Tuning an antibody against bacterioferritin

The target is bacterioferritin from Hyphomicrobiales: MKGEDRIIERLNEALFLELGAVNQFWLHYRLLEDWGYFKLAKKEREESIEEMHHADRIIERTIFLEGHPNLQAVAPLRIGQNVKEVLESDLAGEYDARTSYKKSREICQELGGPHQLSRDPARSARLDRR

The starting antibody Fv, its heavy (H:) and light (L:) chains each numbered sequentially, is: VH: EVQLQQSGPELVRPGASMKISCKASGYTFTSYRMNWVKQSHGKNLEWIGLIKPKNGGTSYNQKFKGKATLTVDKSSSTAYMELLSLTSEDSAVYYCARLSYSPDTDEATVYWGQGTTLTVSS VL: QAVVTQESALTTSPGETVTLTCRSSTGADLEEIDVNWVQEKPDHLFTGLIGGTSNRNPGVPARFSGSLIGDKAALTITGAQTEDEAIYFCALQDGNVSVFGGGTKLTVL

Predicted starting complex, target first:
């Protein structure tokens, strides 16, 4: 199935953000482990693995639409230097994902093709209050 | 089976130094911190410090800075504690212990060495 | 450095449920740190029970459980046995520092 070029661009923007999140959560996991905060480290590790699953679904969708997934573009990391900064970076990443999803939804509405960007929008709920 | 095997009891004179060994088996030595603990005359436990075998990083209870030095030999999976300038107040049972959780293995189990009795006698 | 407080002694009977508690003097957030429980029997025989606040060591009877209750960590023995008579220590690991409680002597009559 051949997808619209704008849809492929939005999939690659989502992939860019997801790959950045994978790397950020994985490094935060290792930092928290080194600092001795093992419960938080486990949460960051699980988040990184979940983001890789999201990236994988985006790649599958892009291939199905006969687009070319871009795995060489990775969003800049926001690495905390303490526990507070780690949690703040997680929250900032949540807002970036919501903004990107909102823009992609608007593009789908303009094109009348709602299912091409059908990805996990419920991500914000697990970050509400730390 | 996780085991922490400590060196045997020691009788030493005041002012000497001595080194206690703790050989680990049954797990990936570099994945867990090694803690050291003092127990005086069956009383409360005092945490001495820990060492991270992966990089040799240490953290000490302030009370034991200058008294205890923690090292590891990764090739033999062995942790060491050296006690310096011994006095009768250092007479105690000393333990190595794995007290931490590992997020990459999701293993949260606590293992304790059999103890090493140190007697400092004039 | 924080002081970790435990009950000095508790008495229970076989078959009863007993809960030992462990609290930091600083009111540390126990959700963020690991709590370990260890049993000491005569002749300095230490057996690890619970790590990571709630994870039971292999071979530890199911009657032992770890949890958080309010600002305290708890070790609960559901259906105490006479062999559970021992001293129980908790340790709070806050980052790169560990602090032991004073121990609770549990008597099972």
């Amino acid at each position: 199935m051949k997808g619209e070029d704008r849809i492929i661009e939005r999939l690659n923007e989502a992939l860019f953000l997801e790959l950045g999140a994978v790397n950020q959560f994985w490094l935060h996991y290792r930092l928290l482990e080194d600092w001795g905060y093992f419960k938080l480290a486990k949460k960051e590790r699980e988040e990184s693995i979940e983001e890789m699953h999201h990236a994988d679904r985006i790649i599958e969708r892009t291939i199905f639409l006969e687009g070319h997934p871009n795995l060489q573009a990775v969003a800049p990391l926001r690495i905390g230097q303490n526990v507070k900064e780690v949690l703040e970076s997680d929250l900032a990443g949540e807002y970036d994902a919501r903004t990107s999803y909102k823009k992609s939804r608007e593009i789908c509405q303009e094109l009348g093709g709602p299912h091409q960007l059908s990805r996990d929008p419920a991500r914000s709920a697990r970050l509400d209050r730390r | 089976e996780v085991q922490l095997q400590q060196s045997g009891p020691e009788l030493v004179r005041p002012g000497a130094s001595m080194k206690i060994s703790c050989k680990a088996s049954g797990y990936t030595f570099t994945s867990y911190r090694m803690n050291w603990v003092k127990q005086s005359h069956g009383k409360n436990l005092e945490w001495i410090g820990l060492i991270k075998p992966k990089n040799g990083g240490t953290s000490y209870n302030q009370k034991f800075k200058g008294k205890a030095t923690l090292t590891v030999d990764k090739s033999s999976s062995t942790a060491y504690m050296e006690l310096l300038s011994l006095t009768s107040e250092d007479s105690a049972v000393y333990y190595c212990a794995r007290l931490s959780y590992s997020p990459d293995t999701d293993e949260a189990t606590v293992y304790w060495g059999q103890g090493t009795t140190l007697t400092v006698s004039s | 450095q924080a002081v970790v407080t435990q009950e000095s002694a508790l008495t229970t009977s076989p078959g009863e449920t007993v809960t030992l508690t462990c609290r930091s003097s600083t009111g540390a957030d126990l959700e963020e740190i690991d709590v370990n429980w260890v049993q000491e029997k005569p002749d300095h025989l230490f057996t690890g029970l619970i790590g990571g606040t709630s994870n039971r060591n292999p071979g530890v009877p199911a009657r032992f459980s770890g949890s958080l209750i309010g600002d305290k960590a708890a070790l609960t023995i559901t259906g105490a046995q006479t062999e559970d008579e021992a001293i129980y220590f908790c340790a709070l690991q806050d980052g790169n520092v560990s602090v032991f409680g004073g121990g609770t002597k549990l008597t099972v009559l």

Every structure and change in binding here is predicted, not measured.

Step one is H:Tyr101Asp/H:Pro103His/H:Asp104Ile, all in CDR-H3. The tyrosine lies against the target's Phe38 and Lys42, the proline nestles among Tyr29, Glu33, Phe38, Ala41 and Lys42, and the aspartate pairs with Arg30 while sitting near Glu33. Predicted binding is much weaker, and no reliable pose emerges. Lost ring packing is a plausible cause, though the mutations cannot be separated.

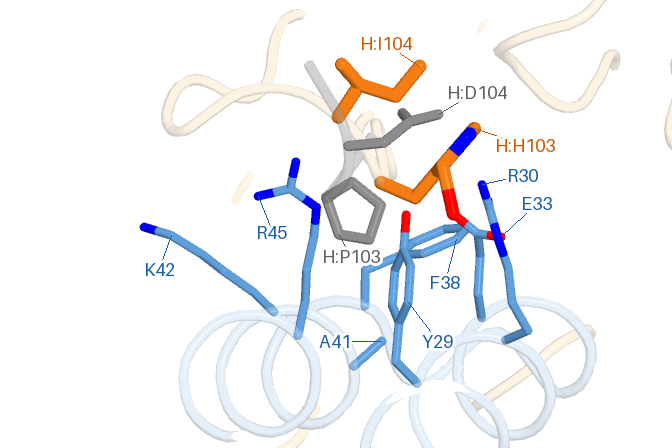
H:Pro103His and H:Asp104Ile near target Tyr29, Arg30, Glu33 and Phe38, with old side chains gray, new ones orange and target residues blue. These views use one predicted model apiece and draw its polar contacts as dashes; the description keeps to bonds found in a majority of the models.

Step two tries H:Asp104Tyr alone, giving up both the Arg30 salt bridge and the like-charge contact with Glu33. The predicted effect is positive, making this the working design. The tyrosine hydrogen bonds to both residues, and L:Asp94 gains a bond to target Tyr37, while some contact with Lys42 goes. Longer reach may help, but these other shifts blur the cause.

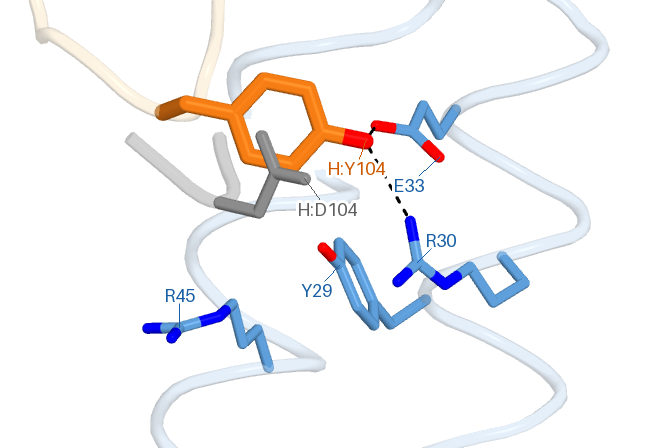
H:Asp104Tyr beside target Tyr29, Arg30, Glu33 and Arg45.

Next comes L:Gly95Leu, at a CDR-L3 glycine that grazes target Trp35, Gly36 and Tyr37. It is predicted to destabilize the complex severely, leaving no dependable pose. There may be no room for a side chain, or the loop may need glycine's flexibility.

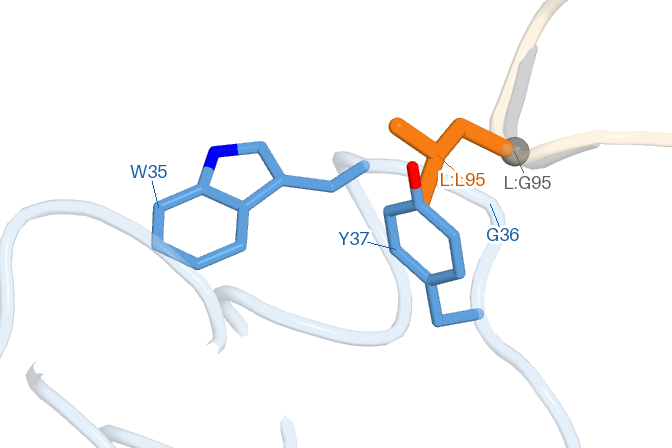
L:Gly95Leu, overlaid on the earlier pose, with target Trp35, Gly36 and Tyr37.

Its neighbor changes in L:Asn96Trp. The asparagine rests on target Trp35 and hydrogen bonds to the backbone of Asp34 and Trp35. Predicted binding is weaker. Tryptophan spreads across Trp35, Gly36 and Phe38, but the pose shifts, the Trp35 backbone bond disappears and the heavy chain loses contacts. Its bulk probably pushes the antibody out of position.

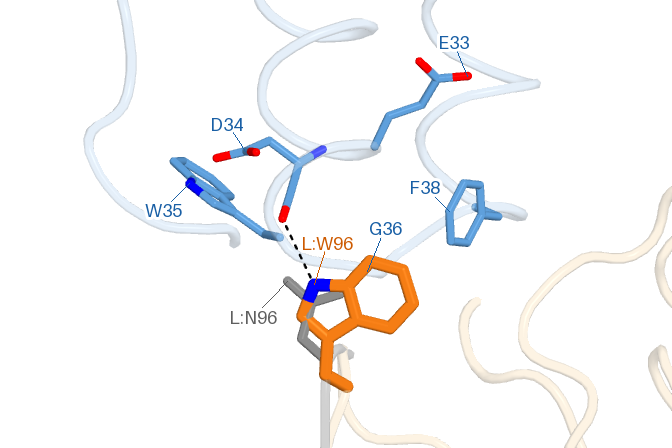
L:Asn96Trp among target Asp34, Trp35, Gly36 and Phe38.

Step five is H:Tyr104Asp/H:Thr105Asp/H:Glu107Thr. Of the old residues, only the tyrosine has steady target contacts, with Arg30 and Glu33. Predicted binding is essentially unchanged, and the working design stays. The restored aspartate merely brushes Tyr29, and the other two make no lasting contact. The contacts do not explain why undoing step two costs nothing in this company.

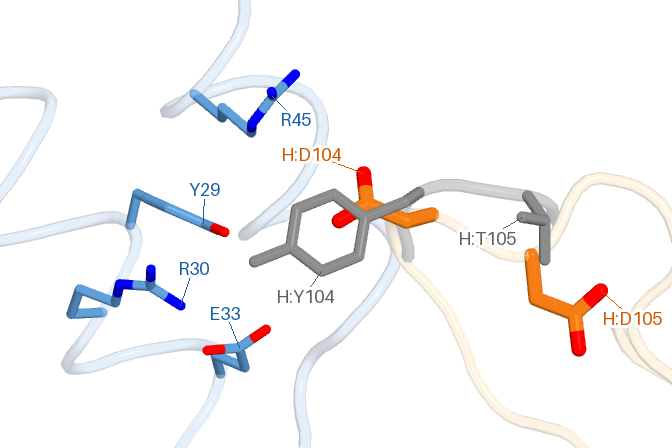
H:Tyr104Asp and H:Thr105Asp with target Tyr29, Arg30, Glu33 and Arg45.

In CDR-H1, H:Arg33Ser shortens an arginine that leans on target Phe38. The predicted effect is strongly negative, with no trustworthy pose. Serine presumably cannot reach the ring, and it lacks the positive charge that suits an aromatic face.

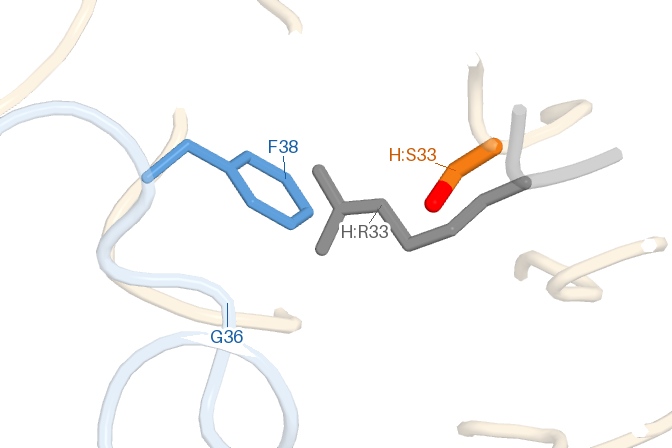
H:Arg33Ser near target Gly36 and Phe38.

Step seven combines H:Lys52Asn/H:Tyr104Glu/L:Gln93Tyr. The CDR-H2 lysine holds target Asp34 by a salt bridge and a backbone hydrogen bond, the tyrosine bonds to Arg30 and Glu33, and the glutamine has no steady partner. The variant is far inferior by the score and finds no convincing pose. Losing the salt bridge is one suspect, and crowding by the new light-chain tyrosine is another.

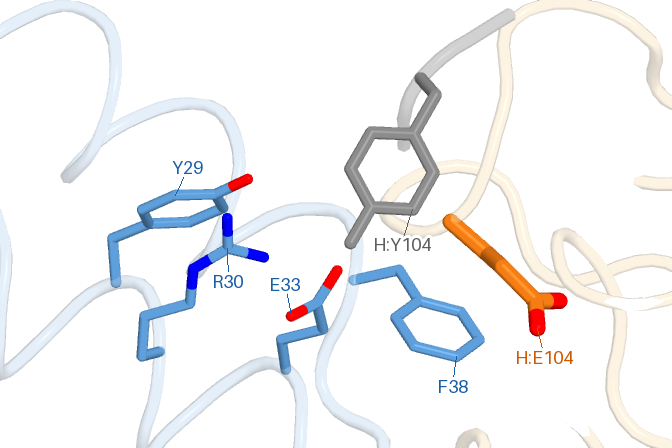
H:Tyr104Glu, overlaid on the earlier pose, with target Tyr29, Arg30, Glu33 and Phe38.

L:Glu32Ile replaces a CDR-L1 glutamate that only skims target Leu40. This is predicted to stabilize the complex and becomes the working design. Isoleucine settles against Tyr37 and Val83, and CDR-H3 gains packing on Ala41 and Lys42, although H:Tyr104 and L:Asn96 lose hydrogen bonds. The nonpolar patch likely prefers a hydrocarbon side chain to a charge that needs water.

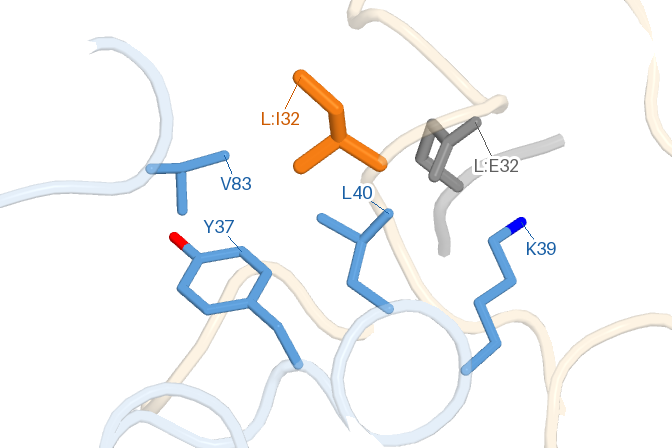
L:Glu32Ile with target Tyr37, Lys39, Leu40 and Val83.

Further along that loop, L:Asp34Trp changes an aspartate that touches target Phe38 and Lys39 and hydrogen bonds to their backbone. Predicted binding weakens. Tryptophan keeps the packing but not the bonds, and H:Pro103 leaves Ala41 and Lys42. These target residues begin a helix, where exposed backbone NH groups probably favor a small, negative acceptor.

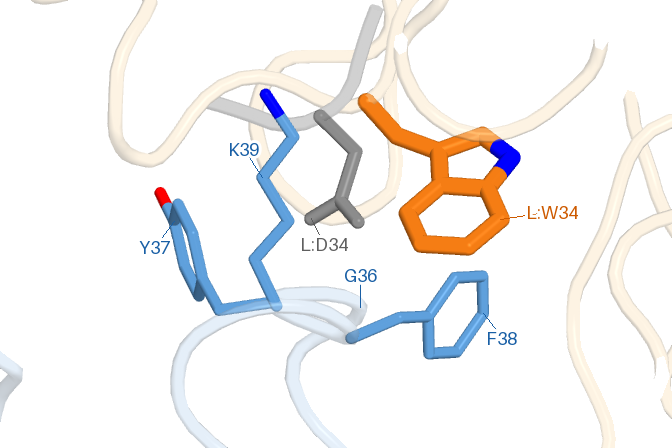
L:Asp34Trp against target Gly36, Tyr37, Phe38 and Lys39.

Step ten is L:Gly52Asp, at a CDR-L2 glycine in faint contact with target Lys39. The predicted effect is neutral, so the glycine stays. Aspartate forms a salt bridge with Lys39 and hydrogen bonds appear elsewhere, but CDR-H3 loses packing. The gains and losses may simply cancel.

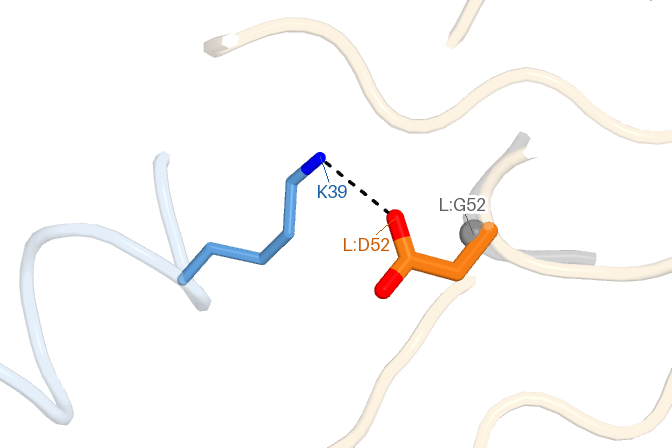
L:Gly52Asp beside target Lys39, with the old binder overlaid on the new pose.

Then comes H:Tyr104Glu/H:Thr109Ser/L:Asn96Gln. By now the tyrosine rests on target Arg45, the threonine has no steady contact, and the asparagine just grazes Asp34 and Trp35. The trio is superior by the score, and all three carry forward. Glutamate still lies against Arg45, serine stays clear of the target, and the glutamine's backbone bonds to that of Trp35. Either that bond or the acid near Arg45 could contribute. Evidently H:Tyr104Glu, also part of step seven, is tolerable in this setting.

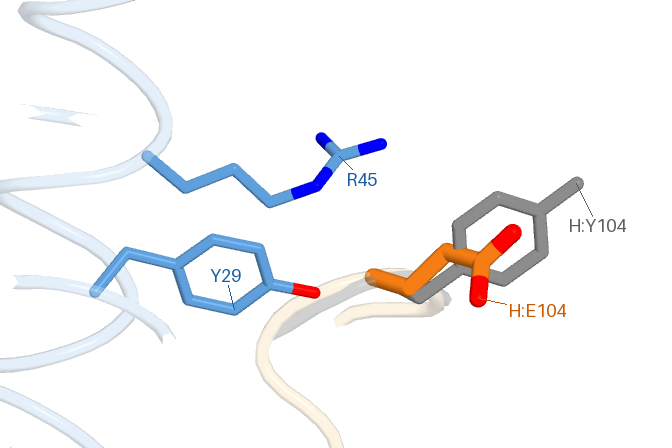
H:Tyr104Glu with target Tyr29 and Arg45.

Step twelve is H:Ser100Trp/H:Tyr101Met/H:Glu107Ile. The serine touches target Phe38, the tyrosine spans Phe38, Lys39 and Lys42, and the glutamate has no regular partner. Predicted binding is stronger, giving a new working design. Tryptophan covers Glu33 and Phe38, methionine keeps to Phe38, isoleucine makes no steady contact, and H:Arg33 bonds to the Asp34 backbone. Better burial of Phe38 is a reasonable guess, though no mutation is tested alone.

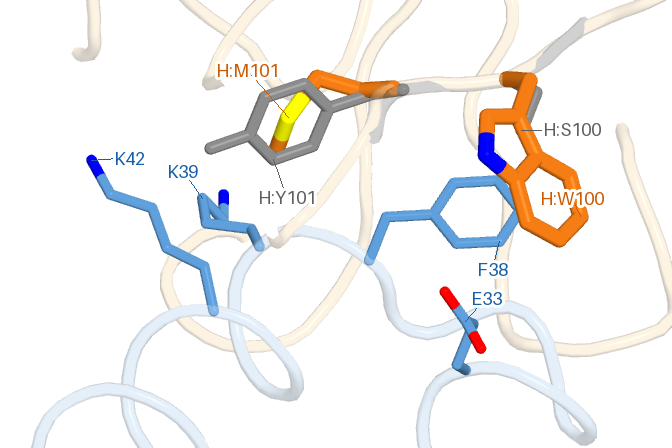
H:Ser100Trp and H:Tyr101Met around target Glu33, Phe38, Lys39 and Lys42.

H:Met101Pro/L:Gln93Asp/L:Gln96Val alters the methionine on Phe38 and two glutamines, which bond to the target backbone at Gly36 and Trp35 respectively. Predicted binding falls sharply, and no credible pose remains. Proline could distort CDR-H3, or the shorter light-chain residues could loosen the hold around Gly36.

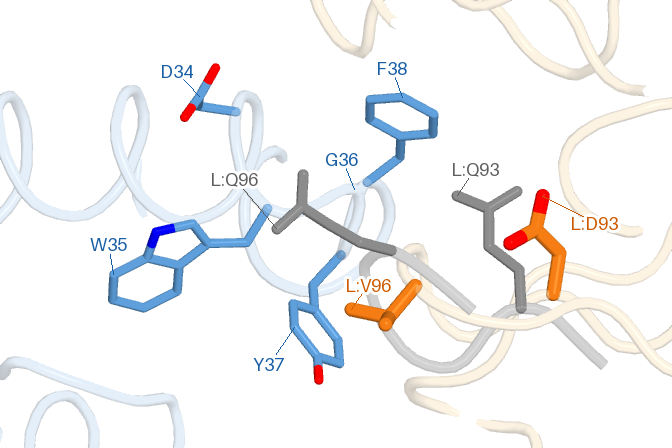
L:Gln93Asp and L:Gln96Val along target Asp34 through Phe38.

H:Met101Glu changes only that methionine on Phe38. The predicted effect is negative. Glutamate still touches the ring and H:Trp100 gains packing, but H:Arg33 and H:Lys52 let go of target Asp34. A carboxylate probably suits this aromatic surface poorly, as the aspartate in step one may have.

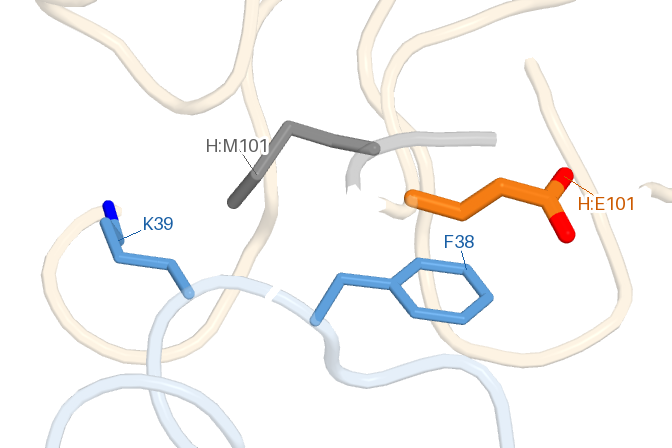
H:Met101Glu next to target Phe38 and Lys39.

The best design is therefore the one from step twelve, with much stronger predicted binding than the start and a confidently modelled interface. It carries H:Ser100Trp/H:Tyr101Met/H:Asp104Glu/H:Glu107Ile/H:Thr109Ser and L:Glu32Ile/L:Asn96Gln.

Its sequence is: VH: EVQLQQSGPELVRPGASMKISCKASGYTFTSYRMNWVKQSHGKNLEWIGLIKPKNGGTSYNQKFKGKATLTVDKSSSTAYMELLSLTSEDSAVYYCARLWMSPETDIASVYWGQGTTLTVSS VL: QAVVTQESALTTSPGETVTLTCRSSTGADLEIIDVNWVQEKPDHLFTGLIGGTSNRNPGVPARFSGSLIGDKAALTITGAQTEDEAIYFCALQDGQVSVFGGGTKLTVL

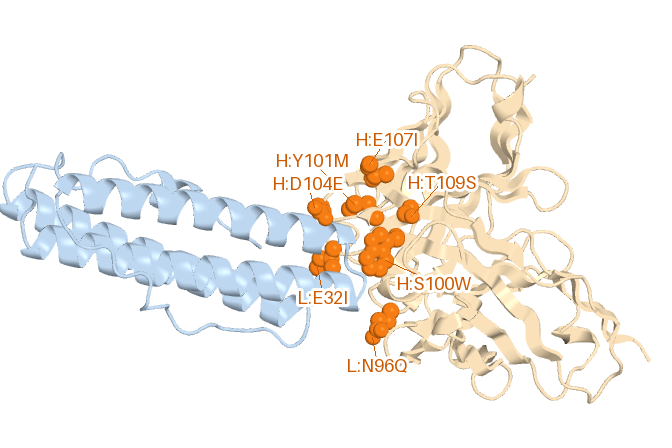
The final complex, with the target pale blue, the binder pale orange and side chains that differ from the start as orange spheres.

The predictions favor a binder that grips the target's short Gly36 and Tyr37 loop and both flanking helices. Phe38 is central and suits aromatic or nonpolar side chains at H:100 and H:101, with H:Pro103 packed nearby. Tyr37 and Val83 suit a hydrophobic residue at L:32. Around these, the favored design keeps H:Arg33 and H:Lys52 on Asp34, H:Asp106 paired with Lys42, L:Asp34 on the backbone of Phe38 and Lys39, and glutamines at L:93 and L:96 along Gly36 and Trp35. Position H:104 is more forgiving, accepting tyrosine or an acid.

The predictions discourage an acid at H:101, serine at H:33, leucine in place of L:Gly95, and tryptophan at L:34 or L:96. An added salt bridge to Lys39 brings no predicted gain, so judge each new contact together with what it displaces.